Q: The target is a YokE-like PH domain-containing protein from a Rhodothermaceae bacterium.

Target sequence: MRKKNKVEVERILNKEAILYKDRVLSDVALDCKPRKSTLLHTASRLLLYSRTPMGLQLTVARYKEVEHITSGKKKGKHYVQLLGEGSRVLLLFDSKSSRETYKDLCAAIIENNRIQGTED

Starting antibody Fv, numbered sequentially along each chain: VH: QVQLVQSGSEVKKPGASVTVSCKASGYFVPIALIHWVRQAPGQGLEWIGWIFLAEGKTNYGQKFEDRVSMTRETSISTAYMELRSLRSDDTAVYYCLTLGYRDGSLYDYWGQGTLVTVSS VL: DIQMTQSPSTLSASVGDRVTITCRASQTVKNYLAWYQQKPGKAPNILIYKASNLVNGVPARFSGGGSGTEFTLTISGLQPDDFATYYCQQSNKKRHTFGQGTKVEIK

Predicted starting complex, target first:
């Protein structure tokens, strides 16, 4: 079941350079249990993956498809949520400072992608 | 923090070419759009174009598209703007700049400017 | 290319005055309009983005308004530090455009 996700990660990384890499907490499996996850930024997308009992869980967010960034605090964890058509990425942080750093990075990437996509 | 450092002033004759460099450092550099803007003495701001450092994609102003080339060297986070077939009215201060976010606000980061003087 | 026309080109004002600078676009730029301030001998710096968002650290006396084709920059209670040249810039279209500038001078 998760073997497809390994191939997809490899396919993306063969096309796009990793611009930023970190380890974050995320509810990537949507089971309400935060897991240490690998966060990668490429030129066009964010990749978030973690190992679960069912194999590698992968979430991909294309920057073009992100419509909203929300942030806040819940149950002692700071979060950033990227929302788009048919997609959701949730990142969890131990500190407000880390949350704000990733929120700012995502905002800059989204604006830069908007500018690159403008026409005539 | 984001910092842009440009190459030094240039004196050129009409018909020559000039290349201005812009070395970027800081948090958003790998995904930065580097814009080039010029200002002739006593005149307003004029947008020349942008280059996406990660992939080298460019976009030029209509006035410049036949004479300008933007390139980059990713290994040293440097953008280059070449302007060909120089005329006396190309005499200006040339700026590079990029946009980023910090604490939820947009910020602009400008190079120090490069004076290019075109005289016969 | 979108033409960005500022008015007035030069504005004389006194400390404490309320001043308004207008920027008109030849076609809609939605809200993708920024205002820059430039003092002599220095690079510009952004004051307002997306028509009305004040950059952190910019004094609250600055405000931006408008959308589509007509935009304003207002300084409520002009201070000595505000005598400068102001530019609007659109980024809605592929080719970005600055207005020609408005110089705010001491009366």
């Amino acid at each position: 079941m998760r073997k497809k996700n390994k191939v997809e990660v490899e396919r993306i990384l063969n096309k796009e350079a990793i611009l930023y890499k970190d380890r974050v907490l995320s509810d990537v499996a949507l089971d309400c249990k935060p897991r240490k996850s690998t966060l990668l930024h490429t030129a066009s997308r964010l990749l978030l993956y973690s190992r679960t009992p069912m194999g590698l869980q992968l979430t991909v967010a294309r920057y073009k498809e992100v419509e909203h960034i929300t942030s806040g605090k819940k149950k002692g964890k700071h979060y950033v949520q990227l929302l788009g058509e048919g997609s959701r990425v949730l990142l969890l942080f131990d500190s407000k400072s880390s949350r704000e750093t990733y929120k700012d990075l995502c905002a800059a990437i989204i604006e830069n992608n908007r500018i690159q996509g403008t026409e005539d | 923090q984001v910092q842009l450092v440009q190459s030094g002033s240039e004196v050129k004759k009409p018909g020559a070419s000039v290349t201005v460099s812009c070395k970027a450092s800081g948090y958003f550099v790998p995904i930065a759009l580097i814009h080039w803007v010029r200002q002739a003495p006593g005149q307003g701001l004029e947008w020349i174009g942008w280059i996406f450092l990660a992939e080298g994609k460019t976009n030029y102003g209509q006035k410049f598209e036949d004479r300008v080339s933007m390139t980059r060297e990713t290994s040293i986070s440097t953008a280059y703007m070449e302007l060909r077939s120089l005329r006396s009215d190309d005499t200006a201060v040339y700026y590079c700049l990029t946009l980023g976010y910090r604490d939820g606000s947009l910020y602009d980061y400008w190079g120090q400017g490069t004076l290019v003087t075109v005289s016969s | 290319d979108i033409q960005m026309t500022q008015s007035p080109s030069t504005l004389s004002a006194s400390v404490g005055d309320r001043v308004t600078i207008t920027c008109r676009a030849s076609q809609t730029v939605k809200n993708y309009l920024a205002w820059y301030q430039q003092k002599p001998g220095k690079a510009p710096n952004i004051l307002i983005y997306k028509a009305s968002n004040l950059v952190n650290g910019v004094p609250a006396r600055f405000s931006g308004g408008g959308s589509g084709t007509e935009f304003t920059l207002t300084i409520s209670g002009l201070q000595p530090d505000d005598f400068a040249t102001y530019y609007c810039q659109q980024s809605n279209k592929k080719r970005h455009t600055f207005g020609q500038g408005t110089k705010v001078e001491i009366k």

A: All structures and binding outcomes here are computed predictions, not experimental measurements.

Q: What happens with heavy F52L and R102G?

A: Predicted affinity decreases sharply, and no reliable pose emerges. In the parent sequence, F52 in CDR-H2 rests against target A43 and Q116, while R102 in CDR-H3 only grazes target D104. Losing the ring or loosening the loop with glycine could be responsible. Neither mutation is kept.

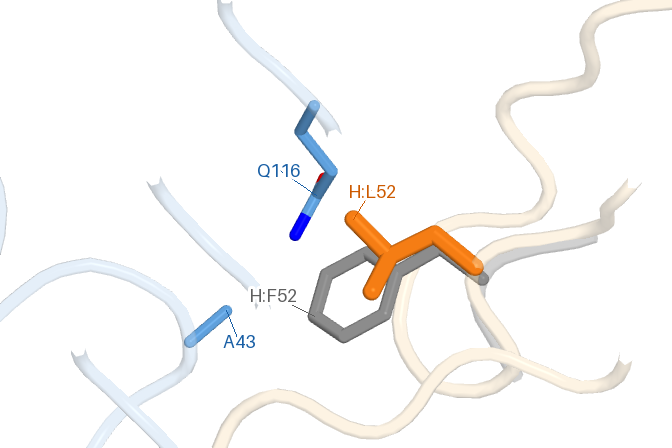
Heavy F52L overlaid on the parent's pose near target A43 and Q116, with old side chains gray, new ones orange and target residues blue. Throughout, dashed lines are the polar contacts of just the one model drawn; the description keeps to bonds found in a majority of the models.

Q: And heavy I31V and L33K with light Y32Q?

A: These are predicted to impair binding severely, leaving no dependable pose. In the parent sequence, which stays, heavy I31 contacts target L19 and I109, heavy L33 meets target N112, I115 and Q116, and light Y32 lies against target R114. Burying lysine's charge beside I115 may be costly.

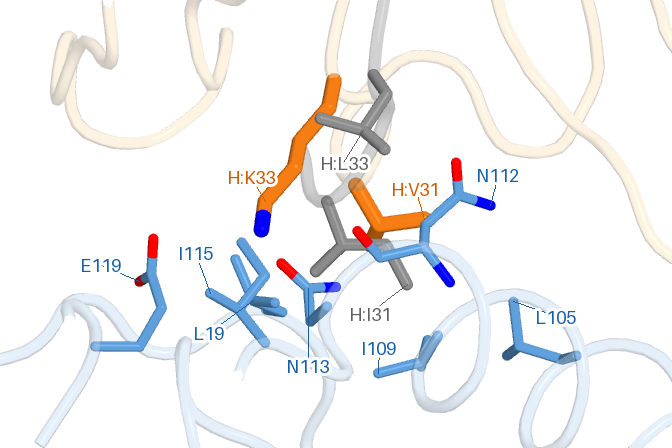
Heavy I31V and L33K with target L19, I109, N112 and I115.

Q: What about heavy I31R, A54E and R102A?

A: The modelled interface deteriorates greatly, with no trustworthy placement, so all are dropped. Heavy I31 and A54 both touch target L19, a nonpolar surface that probably suits charged replacements poorly.

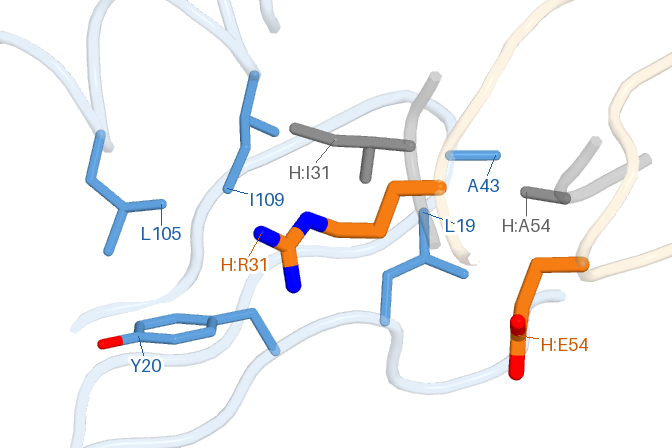
Heavy I31R and A54E near target L19, A43 and I109.

Q: How do heavy K57Y and Y101M fare?

A: Predicted affinity decreases steeply, the pose becomes uncertain, and both are discarded. Heavy K57 hydrogen-bonds to the backbone of target Q116, and heavy Y101 covers target D104, A107 and A108 along a helix. Flexible methionine may replace that flat ring badly.

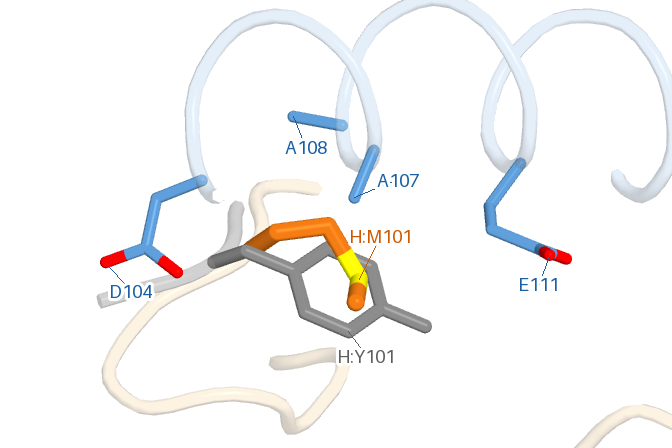
Heavy Y101M beside target D104, A107 and A108.

Q: What do heavy L33V and light Y32G do?

A: They are predicted to impair binding. The shorter valine keeps target N112 and Q116 but loses I115, and glycine gives up target R114. Light K94 also loses its backbone hydrogen bond to target E119. The parent sequence stands.

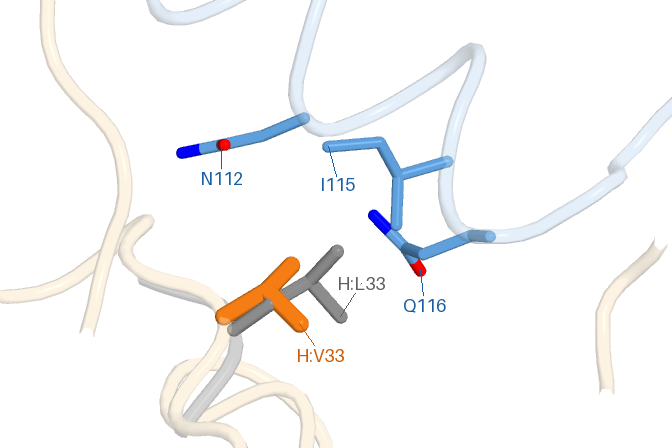
Heavy L33V with target N112, I115 and Q116.

Q: And heavy Y101T with light K93Q?

A: The modelled interface deteriorates badly, no convincing pose forms, and neither is retained. Light K93 only skims target T118 to D120, so trading the broad Y101 ring for small threonine seems the likelier cause.

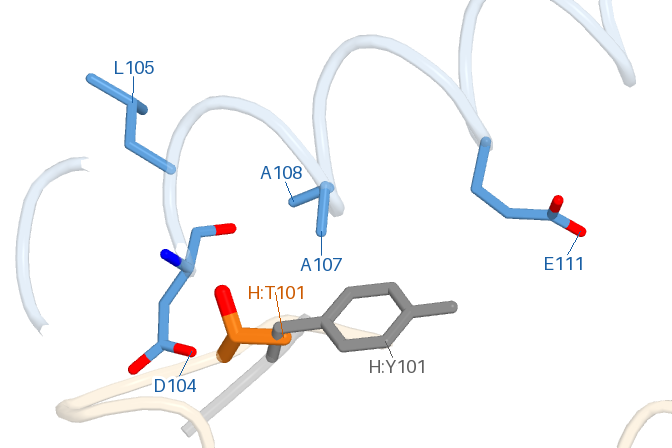
Heavy Y101T overlaid on the parent's pose near target D104, A107 and A108.

Q: What about heavy Y27H and P30F?

A: Predicted affinity increases, and this becomes the parent sequence. In CDR-H1, proline touched only target L19, whereas phenylalanine also reaches Y20 and L105. H27 eases away from target T101, while heavy F28 gains target Y20 and T101. The ring plausibly fills nonpolar space between the target's strand and helix.

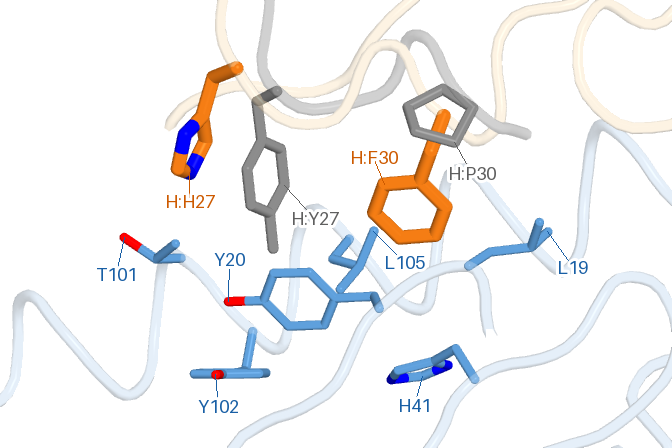
Heavy P30F and Y27H with target L19, Y20, T101 and L105.

Q: How do heavy W50T and light Y32W compare?

A: Together they are predicted to impair binding and are set aside. Threonine loses the hold that heavy W50 had on target I115 and Q116, while light W32 meets target R114 as tyrosine did. Light H96 picks up I115, but light K94 lets go of target E119.

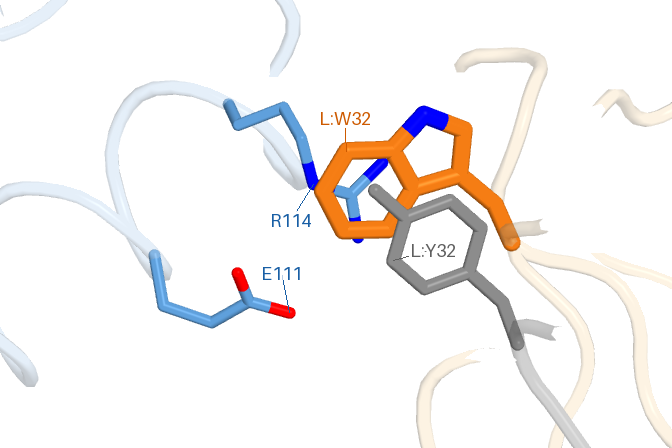
Light Y32W near target E111 and R114.

Q: And heavy A32V, L33Q and Y101E?

A: Predicted affinity decreases drastically, without a credible pose, so nothing carries forward. A32 only brushes target N112. Glutamine puts a polar group beside target I115, and glutamate replaces a ring near acidic target D104, where repulsion is plausible.

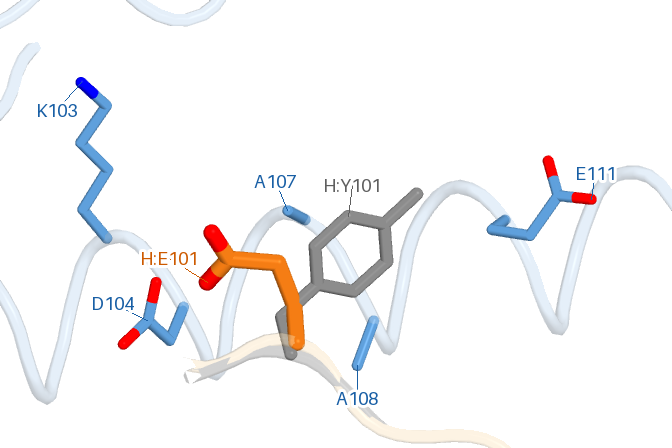
Heavy Y101E overlaid on the parent's pose near target D104, A108 and E111.

Q: What follows from heavy F30Y, F52T and D103N?

A: The modelled interface improves, and all three enter the parent sequence. Y30 keeps target L19 and Y20 and trades L105 for H41, with which it forms a hydrogen bond. Heavy F28 now reaches H41 too. T52 still contacts target Q116, so a ring is evidently dispensable there. N103 preserves the backbone hydrogen bond to target D104 while removing a nearby like charge. Their separate contributions are unknown.

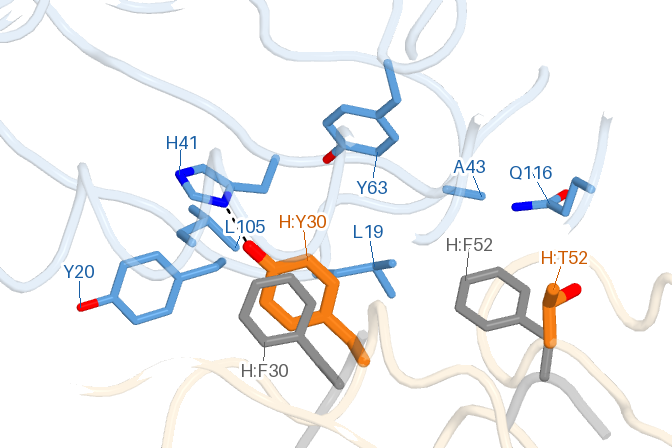
Heavy F30Y and F52T with target L19, Y20, H41 and Q116.

Q: What about heavy Y30L and Y101L?

A: This pair is predicted to impair binding and is not kept. L30 makes a backbone hydrogen bond to target Y20 but loses L19 and H41, and L101 no longer covers target A108. Leucine apparently lacks the reach of either ring.

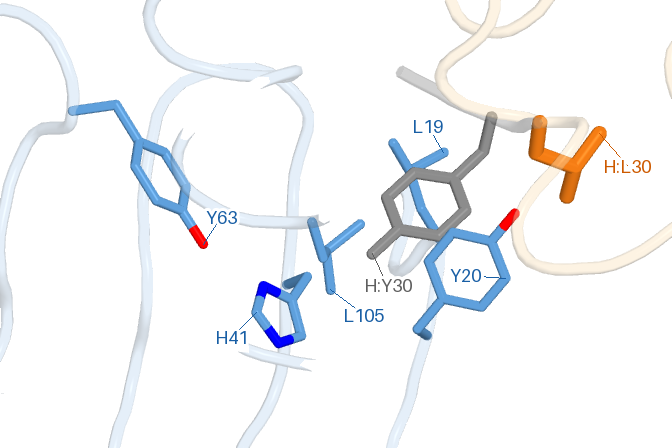
Heavy Y30L with target L19, Y20 and H41.

Q: And heavy I31A with R102S?

A: Predicted affinity decreases, leaving the parent sequence unchanged. Alanine retains the backbone hydrogen bond to target N112 but loses isoleucine's contacts with target Y63 and L105. Serine, like arginine, hardly meets target D104, so the lost nonpolar bulk is the more visible cost.

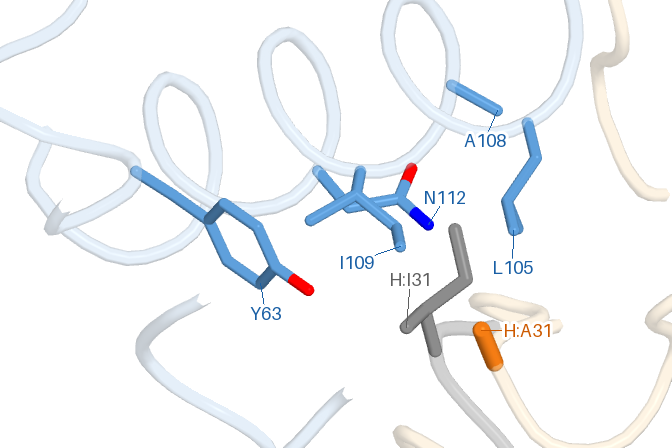
Heavy I31A with target Y63, L105 and N112.

Q: How do heavy F28Y and L33Y do?

A: The modelled interface deteriorates markedly, and both are rejected. The pose shifts: Y28 leaves target Y20, H41 and T101, keeping L105 and adding A108. Y33 swaps target N112 and I115 for Q116 and a hydrogen bond to N113. Heavy Y30 loses target H41. The larger side chains may not fit the original arrangement.

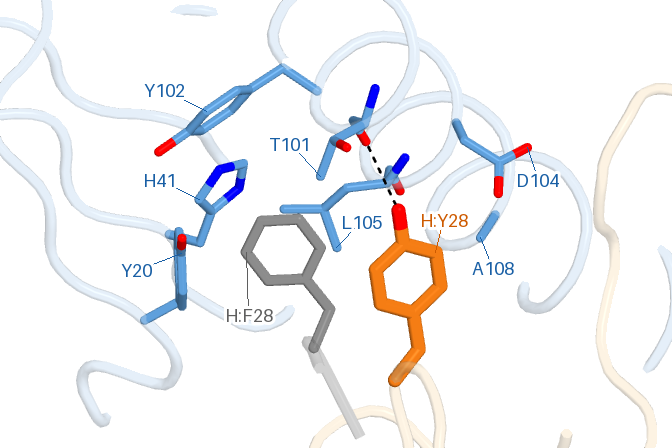
Heavy F28Y with target Y20, H41, L105 and A108.

Q: What about heavy Y30P, L33A and T52Y?

A: They are predicted to impair binding heavily, and none survives. Proline makes no lasting target contact, alanine loses target I115 and scarcely reaches N112, and heavy F28 slips off target Y20 and H41. Y52 adds target A43 and N112, apparently too little to compensate.

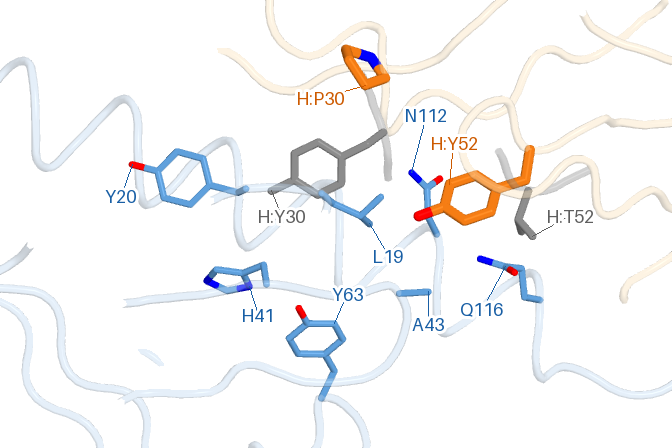
Heavy Y30P and T52Y with target Y20, H41, A43 and Q116.

Q: And heavy Y30S with light S91D and H96Y?

A: Predicted affinity decreases, so the parent sequence remains. Small S30 loses target Y20 and H41. In CDR-L3, D91 forms a salt bridge with target R114 but sits near the like charge of target E111, and Y96 has less contact with target I115 than histidine had.

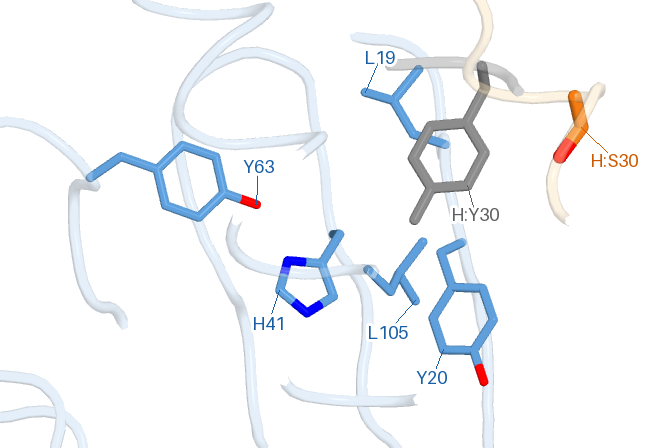
Heavy Y30S near target L19, Y20 and H41.

Q: What happens with heavy R102Q and light Y32W?

A: The modelled interface improves, and both are kept. Q102 still only grazes target D104, and W32 still lies against target R114. Heavy E55 regains target A43, while light K94 loses target D120 and light H96 loses target I115. These contacts do not clearly explain the gain. Tryptophan may offer arginine a broader face, and its earlier setback may have come from heavy W50T.

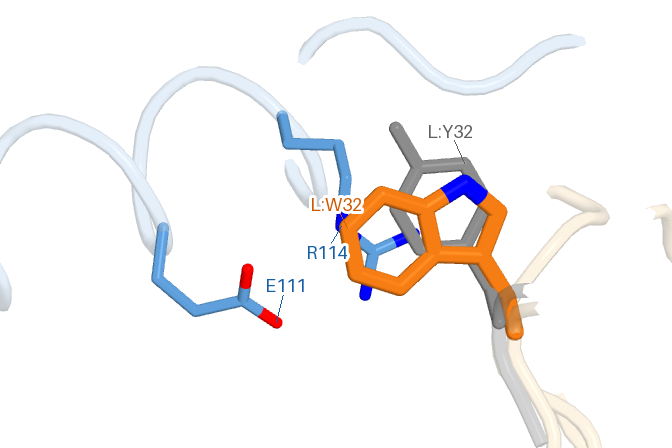
Light Y32W beside target E111 and R114.

Q: Which design is best overall?

A: That one, carrying heavy Y27H, P30Y, F52T, R102Q and D103N with light Y32W. Its interface is modelled confidently, and its predicted affinity is far above that of the start.

Final sequence: VH: QVQLVQSGSEVKKPGASVTVSCKASGHFVYIALIHWVRQAPGQGLEWIGWITLAEGKTNYGQKFEDRVSMTRETSISTAYMELRSLRSDDTAVYYCLTLGYQNGSLYDYWGQGTLVTVSS VL: DIQMTQSPSTLSASVGDRVTITCRASQTVKNWLAWYQQKPGKAPNILIYKASNLVNGVPARFSGGGSGTEFTLTISGLQPDDFATYYCQQSNKKRHTFGQGTKVEIK

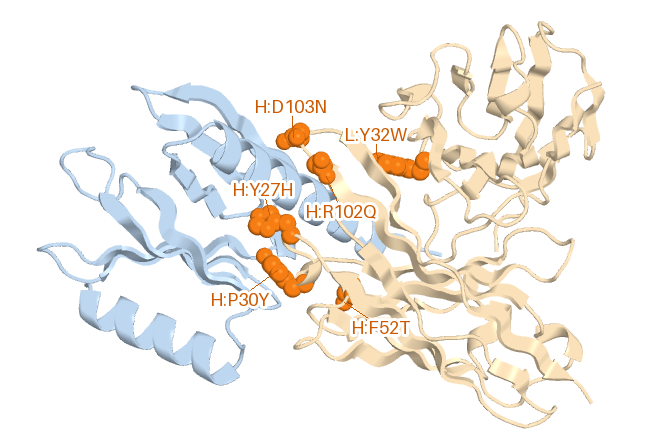
The final complex, with the target pale blue, the binder pale orange and side chains that differ from the start as orange spheres.

Q: What does this target want from a binder?

A: The predictions favor a nonpolar, aromatic CDR-H1: heavy F28 against target Y20, H41 and L105, heavy Y30 hydrogen-bonding to H41, and heavy I31 against target Y63, L105 and I109. Along the target helix, they favor leucine at heavy 33 and tryptophan at heavy 50 around I115, tyrosine at heavy 101 over A107 and A108, and neutral heavy N103 beside D104. The light chain supplies an aromatic residue at 32 and hydrogen bonds from S91 to target R114, plus a backbone hydrogen bond from K94 to target E119.

They disfavor shrinking heavy Y30, I31, W50 or Y101, resizing heavy L33, burying charges in nonpolar patches, and placing acids near target D104 or E111. Every mutation came with others, so these preferences remain inferences.